# A nanobody interface with an Algoriphagus faecimaris helix-turn-helix protein

The nanobody covers a largely helical surface of its target, a helix-turn-helix protein (possibly a single domain) from Algoriphagus faecimaris. The surface mixes hydrophobic and charged side chains and extends into adjoining loops.

Target sequence: MGDFKKTDMENSLQTQYRNLFQDMTEEDSIEIKASVLALQFLGLVDEKMKETGMKKKELADQIGTSVSYLTQLFRGDQKPSWEVLAKMSIVLGLEFRVTLGQ

Starting nanobody sequence: QVKLEESGGGSVQTGGSLRLTCAASGRSLRNYVVGWFRQAPGKEREFVSGILVVIGKTGYADSVKGRFTISRDNAKNTVDLQMNSLKPEDTAIYYCAAALLTDYYLLPEDLVYWGQGTQVTVSS

Predicted complex (target, then binder):
Amino acid sequence: MGDFKKTDMENSLQTQYRNLFQDMTEEDSIEIKASVLALQFLGLVDEKMKETGMKKKELADQIGTSVSYLTQLFRGDQKPSWEVLAKMSIVLGLEFRVTLGQ
Amino acid sequence: QVKLEESGGGSVQTGGSLRLTCAASGRSLRNYVVGWFRQAPGKEREFVSGILVVIGKTGYADSVKGRFTISRDNAKNTVDLQMNSLKPEDTAIYYCAAALLTDYYLLPEDLVYWGQGTQVTVSS
């Protein structure tokens, strides 16, 4: 079986991705960028939890919130405040580092 | 990581309707661009419809415009494809795919996730 071209499917998805972003309002663009930022931070938190074996319930308890709220955060339904990210950083021993992407 | 599962496939007569559901676990689809693709025997896999879930912006292939509607349900963490006025040419395996919402110009390969597919068969 020739792998039906992961590259061809990715190219098609990239093209439709670009088409979906055409004619965006400023408000839409801001929402998208905020969602990407939240995902980047929470992705690092999730990786650290897996690395250390910390479960969602344990993290919720230690930062003083509910499992339901953490579930909403990791699902992308809510965005974390800077204070929440700081609490997660302290509890997990995680240091965020920010660089400009290209 | 997000895990995708398609459902709702089956057999239907020409002119009929089916509703496909792409259900996600692990991550909210809100952070993804979600697409439906299809592949008929002996043909290339082709784009059917896509949605930028965070804002609900949709797109469609010309061959399905006006007949298919993609939608999201954030509470259920699903993306559906309502397929109306089905034709034999719509017969295919339908795949749900999700690409992580990133900068507009690059989609890293390891951030594209696929379901296993669901068969849609449209008979005369």

All structures and binding changes are computed, and none is measured in the laboratory. Residues are numbered sequentially along each chain, without an antibody numbering scheme. Each variant is made from, and compared with, the best design so far, called the template. Mutations are always in the binder, and the template stays the same unless stated otherwise.

## CDR1 and the edge of the site

R30N+T58L replaces Arg30, which forms a salt bridge with target Glu31 and lies against Gly76, and Thr58, which grazes target Leu20. The predicted consequence is weakened binding. No reliable pose emerges. Loss of the charge pair is a possible cause, although the two mutations cannot be separated.

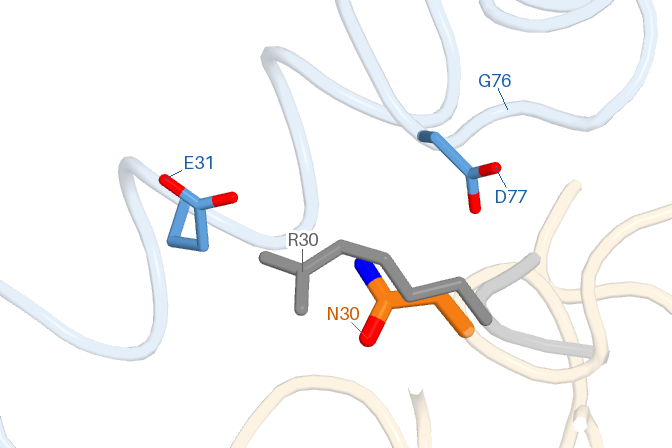
R30N near target Glu31, Gly76 and Asp77, with the old side chain gray, the new one orange and target residues blue. Here and below, any dashes link polar atoms that lie close in one sampled model; the text goes by what most predictions agree on, which may be fewer bonds.

G26P+Y105M changes Gly26, which has no steady partner, and CDR3 Tyr105, which brushes target Gln14 and Arg18. Variant and template are predicted to be equivalent. Pro26 and Met105 only skim target Arg75 and Arg18, respectively, and binder Leu107 loses its packing. Both mutated positions appear peripheral in this pose.

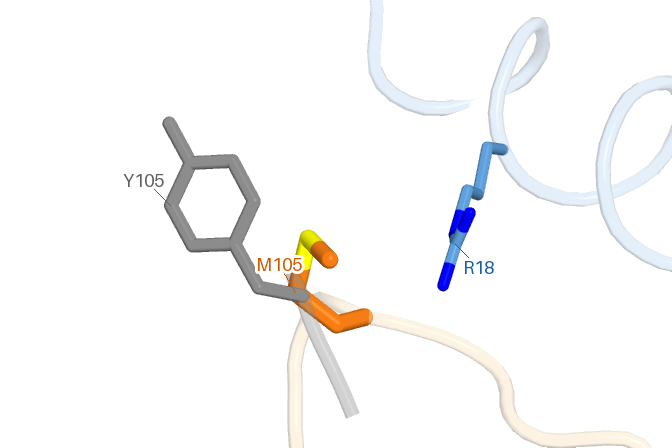
Y105M near target Arg18.

S28L+V54K alters Ser28, which hydrogen-bonds to target Asp77 and the Arg75 backbone, and Val54, which rests on target Glu31. Modelled binding is neither stronger nor weaker. Leu28 still contacts Arg75 but loses the hydrogen bonds, while Lys54 meets target Ile32 and bonds to the Gly76 backbone. Binder Arg30 switches its salt bridge to Asp77, so gains and losses may balance.

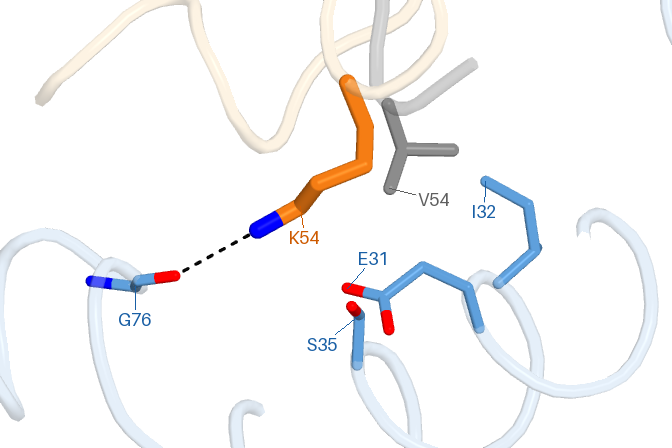
V54K among target Glu31, Ile32, Ser35 and Gly76.

G26K+V33P changes the noncontacting Gly26 and Val33, which lies against target Tyr17. This form is predicted to perform worse than the template, and its pose is uncertain. Proline lacks an amide hydrogen and may distort the strand that presents position 33, though Lys26 could also contribute.

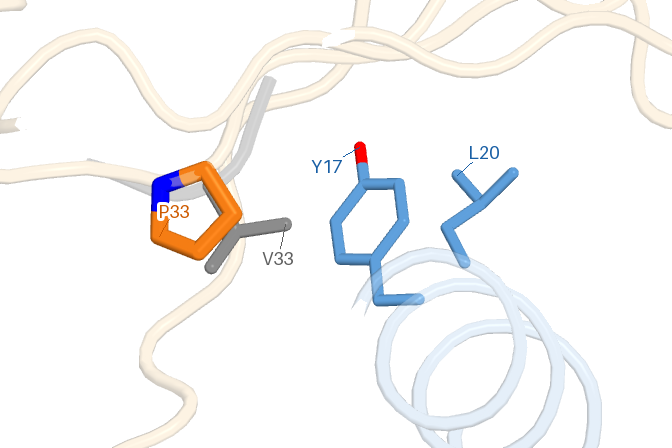
V33P beside target Tyr17 and Leu20.

## CDR2 and the surface around target Phe21

L52I+Y104I replaces Leu52, which touches target Leu20 and Phe21, and Tyr104, which also touches Phe21. The pair is predicted to benefit binding, and the variant becomes the template. Both isoleucines keep these contacts, and Ile52 adds target Ile32. Branched aliphatic side chains may fit this hydrophobic patch more closely, but neither mutation can be credited alone.

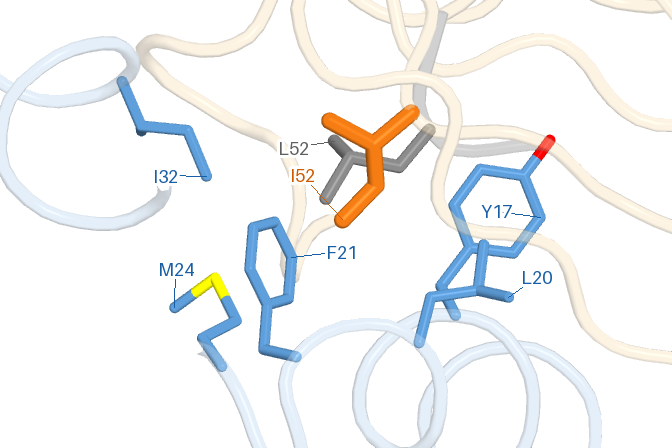
L52I among target Tyr17, Leu20, Phe21, Met24 and Ile32.

I51T+I52P changes Ile51, at the fringe of target Leu20, and Ile52, seated on target Leu20, Phe21 and Ile32. The computed consequence is greatly weakened binding, with no dependable pose. Proline probably removes central packing and strains CDR2, while Thr51 may disturb the nanobody's own core.

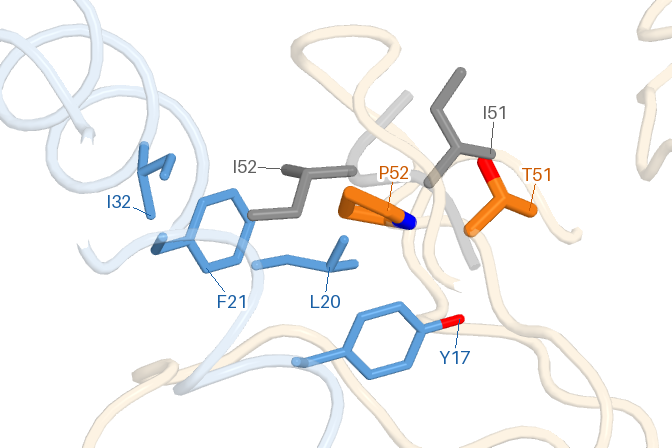
I51T+I52P near target Tyr17, Leu20, Phe21 and Ile32.

V33P+L107E replaces Val33, now touching target Tyr17 and Phe21, and Leu107, which contacts target Leu13 and Gln14. Predicted binding is much weaker than the template's, and the model again cannot place the binder reliably. A second loss with Pro33 casts suspicion on that residue, although a charge beside Leu13 may add to the cost.

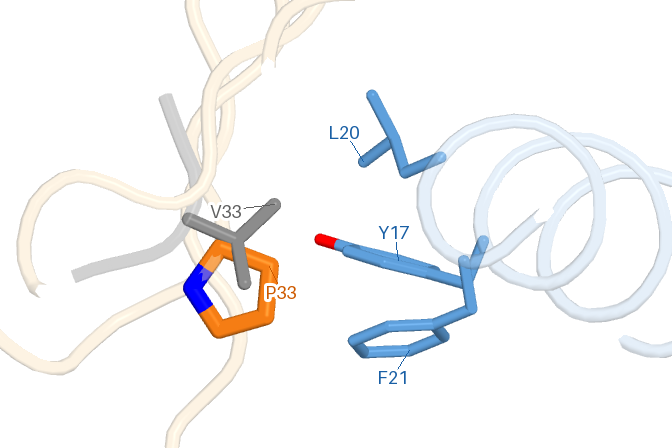
V33P beside target Tyr17, Leu20 and Phe21.

I55V+L101N shortens Ile55, which lies across target Asp28, Glu31 and Ile32, and replaces Leu101, which contacts target Val36. Relative to the template, the predicted interaction is weaker. Val55 loses Glu31, and Asn101 only grazes target Phe21 and Val36. A polar amide is probably a poor match for these nonpolar neighbors.

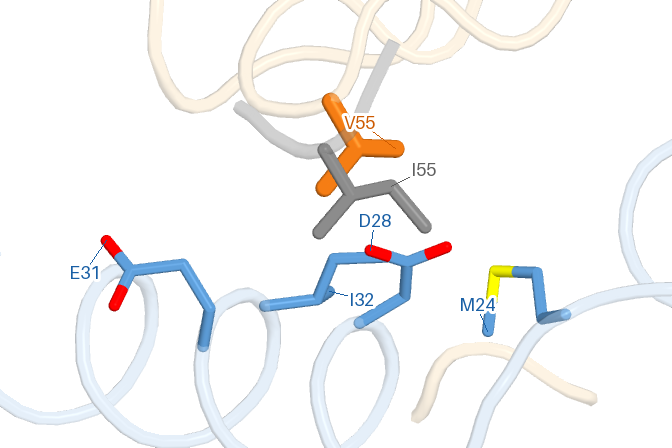
I55V near target Met24, Asp28, Glu31 and Ile32.

I55V+D110P pairs the same shortening of Ile55 with a change at Asp110, which has no steady target contact. This form is predicted to perform better and becomes the template. Val55 keeps all of the isoleucine's partners, and Pro110 settles against target Gln14. Binder Asn31 gains hydrogen bonds to the backbone of target Phe74 and Arg75, and binder Gly35 gains one to Tyr17. Proline may favor a CDR3 conformation that suits the target. The result also points to Asn101 as the likelier liability in the preceding variant.

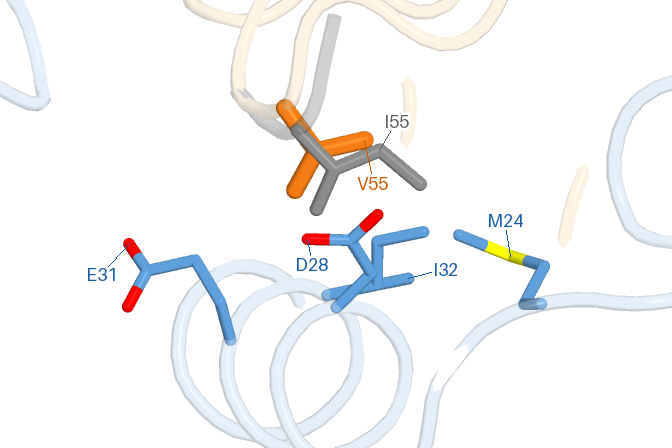
I55V beside target Met24, Asp28, Glu31 and Ile32.

## Hydrogen bonds around the hydrophobic patch

R30Y+I104K replaces Arg30, now hydrogen-bonded to the target Gly76 backbone, and Ile104, which contacts target Tyr17 and Phe21 and bonds through its backbone to Arg18. The pair is predicted to be highly detrimental. Tyr30 finds target Glu31 and Gly76, but Lys104 has no steady partner, and binder Asn31 loses its hydrogen bonds. A charge at position 104 plausibly disrupts packing against the aromatic rings.

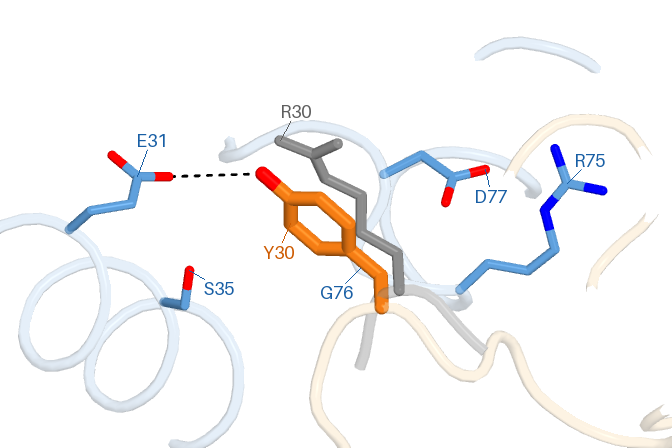
R30Y near target Glu31, Ser35, Arg75, Gly76 and Asp77.

N31H+L107R changes Asn31, which touches target Leu39 and bonds to the Phe74 and Arg75 backbone, and Leu107, now held by a backbone hydrogen bond to target Arg18. The predicted consequence is weakened binding. His31 keeps Leu39 and adds target Ser35 and Gly76, moving its hydrogen bonding to Gly76. Arg107 keeps the backbone bond. The histidine may fit the loop less well, or the arginine may be unfavorable near Arg18.

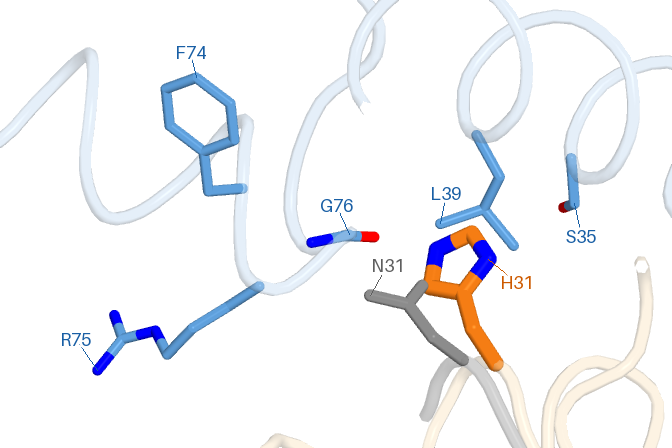
N31H among target Ser35, Leu39, Phe74, Arg75 and Gly76.

V54A+K57Y replaces Val54, resting on target Glu31, and Lys57, which hydrogen-bonds to the backbone of target Leu20 and Gln22. Against the template, modelled binding is far weaker. Ala54 only skims target Ser35. Tyr57 contacts target Leu20, Asp23 and Met24 and bonds to the backbone of the latter two, while binder Val33 loses Phe21. Lysine may suit the exposed carbonyls at this helix end better, and alanine may leave a gap.

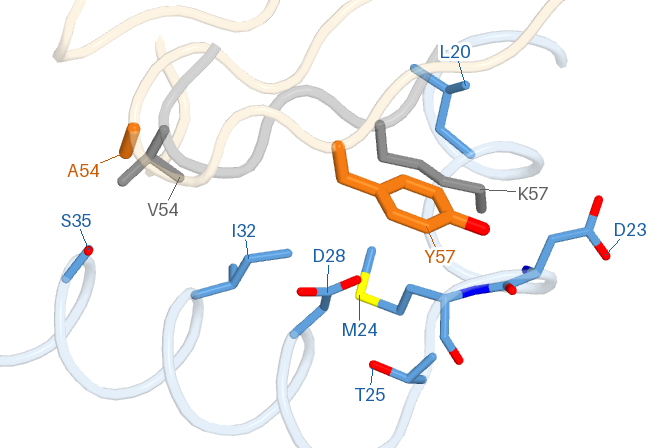
V54A+K57Y near target Leu20, Asp23, Met24, Asp28, Ile32 and Ser35.

T102Q+L107W enlarges Thr102, which lies against target Val36 and Leu39, and Leu107, backbone-bonded to target Arg18. The predicted interaction is weaker than the template's. Gln102 keeps only Val36, Trp107 loses the hydrogen bond, and binder Tyr105 and Leu106 lose target Val36 and Gln40, respectively. The added bulk may displace CDR3.

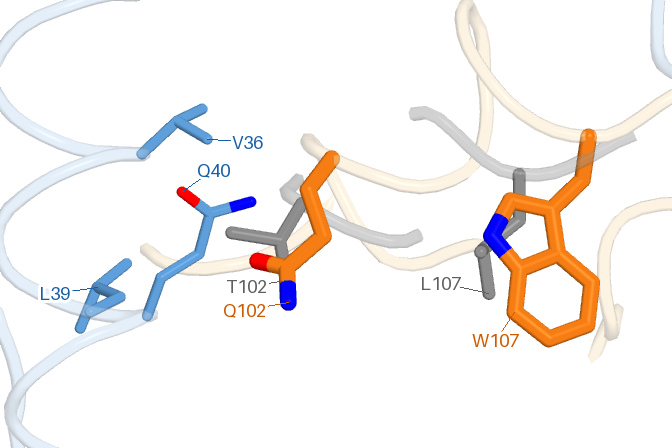
T102Q+L107W, with target Val36, Leu39 and Gln40 drawn.

G35V+K57H changes Gly35, whose backbone bonds to target Tyr17, and Lys57, bonded to the backbone of target Leu20 and Gln22. This form is predicted to perform worse than the template. His57 preserves the lysine's bonds and touches target Met24. Val35 contacts Tyr17, but the tyrosine loses its hydrogen bonds to binder positions 35 and 97. Valine may occupy space that the ring needs, although the loss of charge at 57 could also matter.

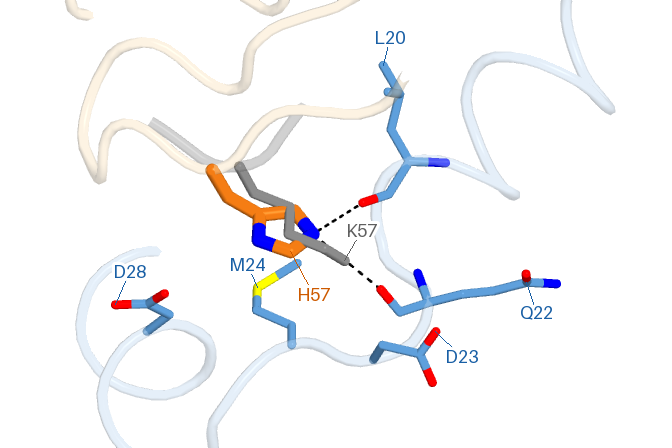
K57H near target Leu20, Gln22, Asp23, Met24 and Asp28.

## CDR3 and the target helices

A99V+Y105V changes Ala99, adjacent to target Tyr17, and Tyr105, which now contacts target Phe21, Ile32 and Val36 and hydrogen-bonds to Lys33. The pair is predicted to be beneficial, and the variant becomes the template. Val99 stays on Tyr17, and Val105 keeps only Phe21 and Val36. Binder Phe47 gains Tyr17, and binder Ile104 gains packing against Arg18. A closer fit around Tyr17 may outweigh the lost contacts.

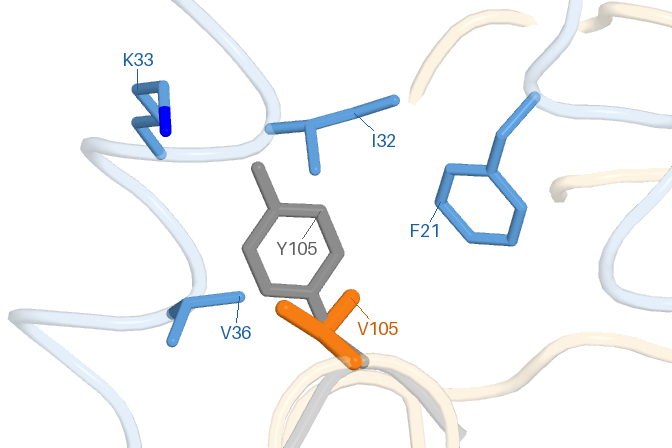
Y105V among target Phe21, Ile32, Lys33 and Val36.

G50Y+I104L replaces Gly50, which grazes target Leu20, and Ile104, which spans target Tyr17, Arg18 and Phe21. The computed consequence is greatly weakened binding. Tyr50 lies against Leu20, but Leu104 retains only Tyr17, and binder Val33 loses Phe21. The new ring may wedge the surfaces apart, or position 104 may depend on isoleucine's particular shape.

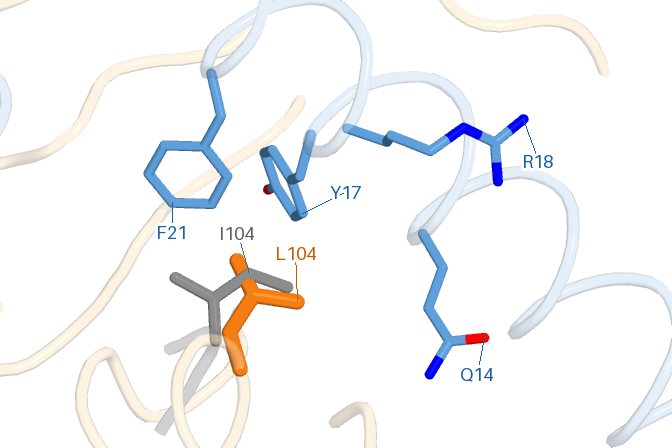
I104L beside target Gln14, Tyr17, Arg18 and Phe21.

V55I+E109L restores isoleucine at Val55, which touches target Asp28, Glu31 and Ile32, and replaces Glu109, at the fringe of target Gln14. Variant and template are predicted to be equivalent. Ile55 has the same partners, and Leu109 merely brushes target Asn11 and Gln14. Position 55 seems to accept either residue, suggesting that the earlier gain owed more to Pro110.

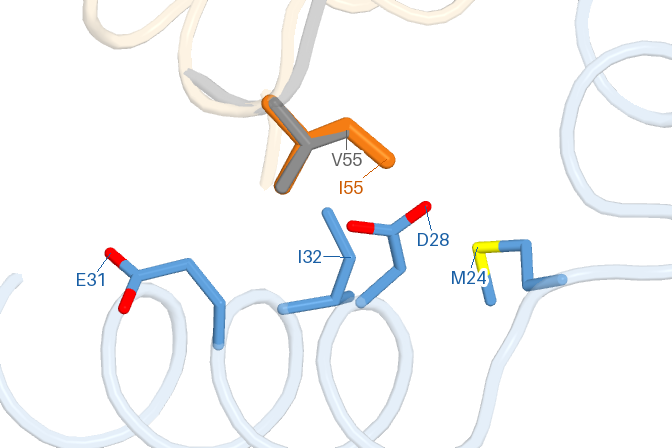
V55I near target Met24, Asp28, Glu31 and Ile32.

V105L+L107G changes Val105, which contacts target Phe21 and Val36, and Leu107, backbone-bonded to target Arg18. The predicted interaction is stronger, and the variant becomes the template. Leu105 keeps only Phe21, while Gly107 preserves the bond, which needs no side chain. In CDR1, Ser28 regains its hydrogen bond to target Asp77 and Arg30 its salt bridge with Glu31. Glycine may ease the CDR3 turn, but the local contacts do not clearly explain the gain.

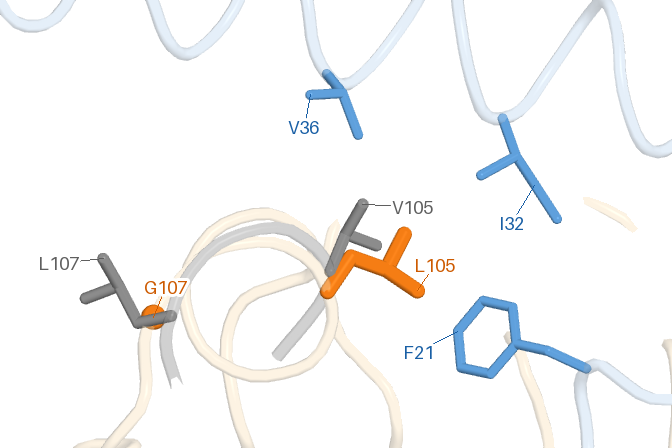
V105L+L107G, with target Phe21, Ile32 and Val36 drawn.

## The complete interface

The best design overall carries L52I+I55V+A99V+Y104I+Y105L+L107G+D110P. It is predicted to bind far better than the starting nanobody, and its interface is modelled with confidence.

Final nanobody sequence: QVKLEESGGGSVQTGGSLRLTCAASGRSLRNYVVGWFRQAPGKEREFVSGIIVVVGKTGYADSVKGRFTISRDNAKNTVDLQMNSLKPEDTAIYYCAAVLLTDILLGPEPLVYWGQGTQVTVSS

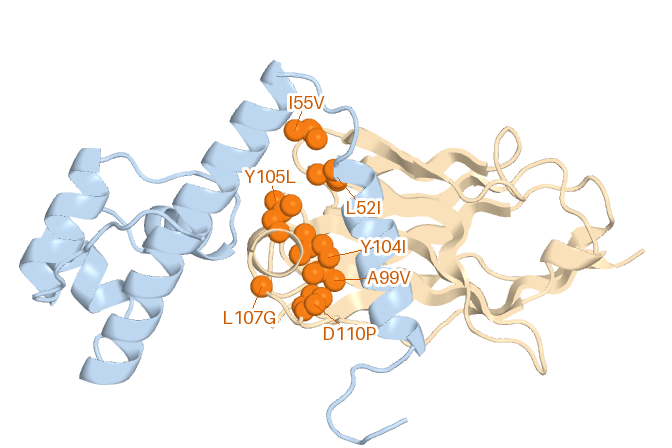
The final complex, with the target pale blue, the binder pale orange and side chains that differ from the start as orange spheres.

Because mutations come in pairs, preferences at single positions remain inferences. The predictions favor aliphatic side chains around target Tyr17, Leu20 and Phe21, supplied by binder Val33, Ile52, Val99, Leu101, Ile104 and Leu105. Binder Gly35 leaves room for Tyr17, and a compact Thr102 meets target Val36 and Leu39. Framework residues Phe37, Arg45, Phe47 and Trp114, none of them mutated, cover the target helix from Met9 to Tyr17.

Around this center, the predictions favor Gly107 bonding through its backbone to target Arg18, Pro110 against Gln14, and valine or isoleucine at 55 beside Ile32. They also support keeping binder Arg30 near target Glu31, Asn31 near Leu39, and Lys57 at the backbone of Leu20 and Gln22.

Binder changes that accompany weaker predicted binding, and are best avoided, include proline at 33 or 52, asparagine at 101, lysine or leucine at 104, and rings at 57. The same holds for added bulk at 35, 50 or 102, and for charged or aromatic side chains at 107.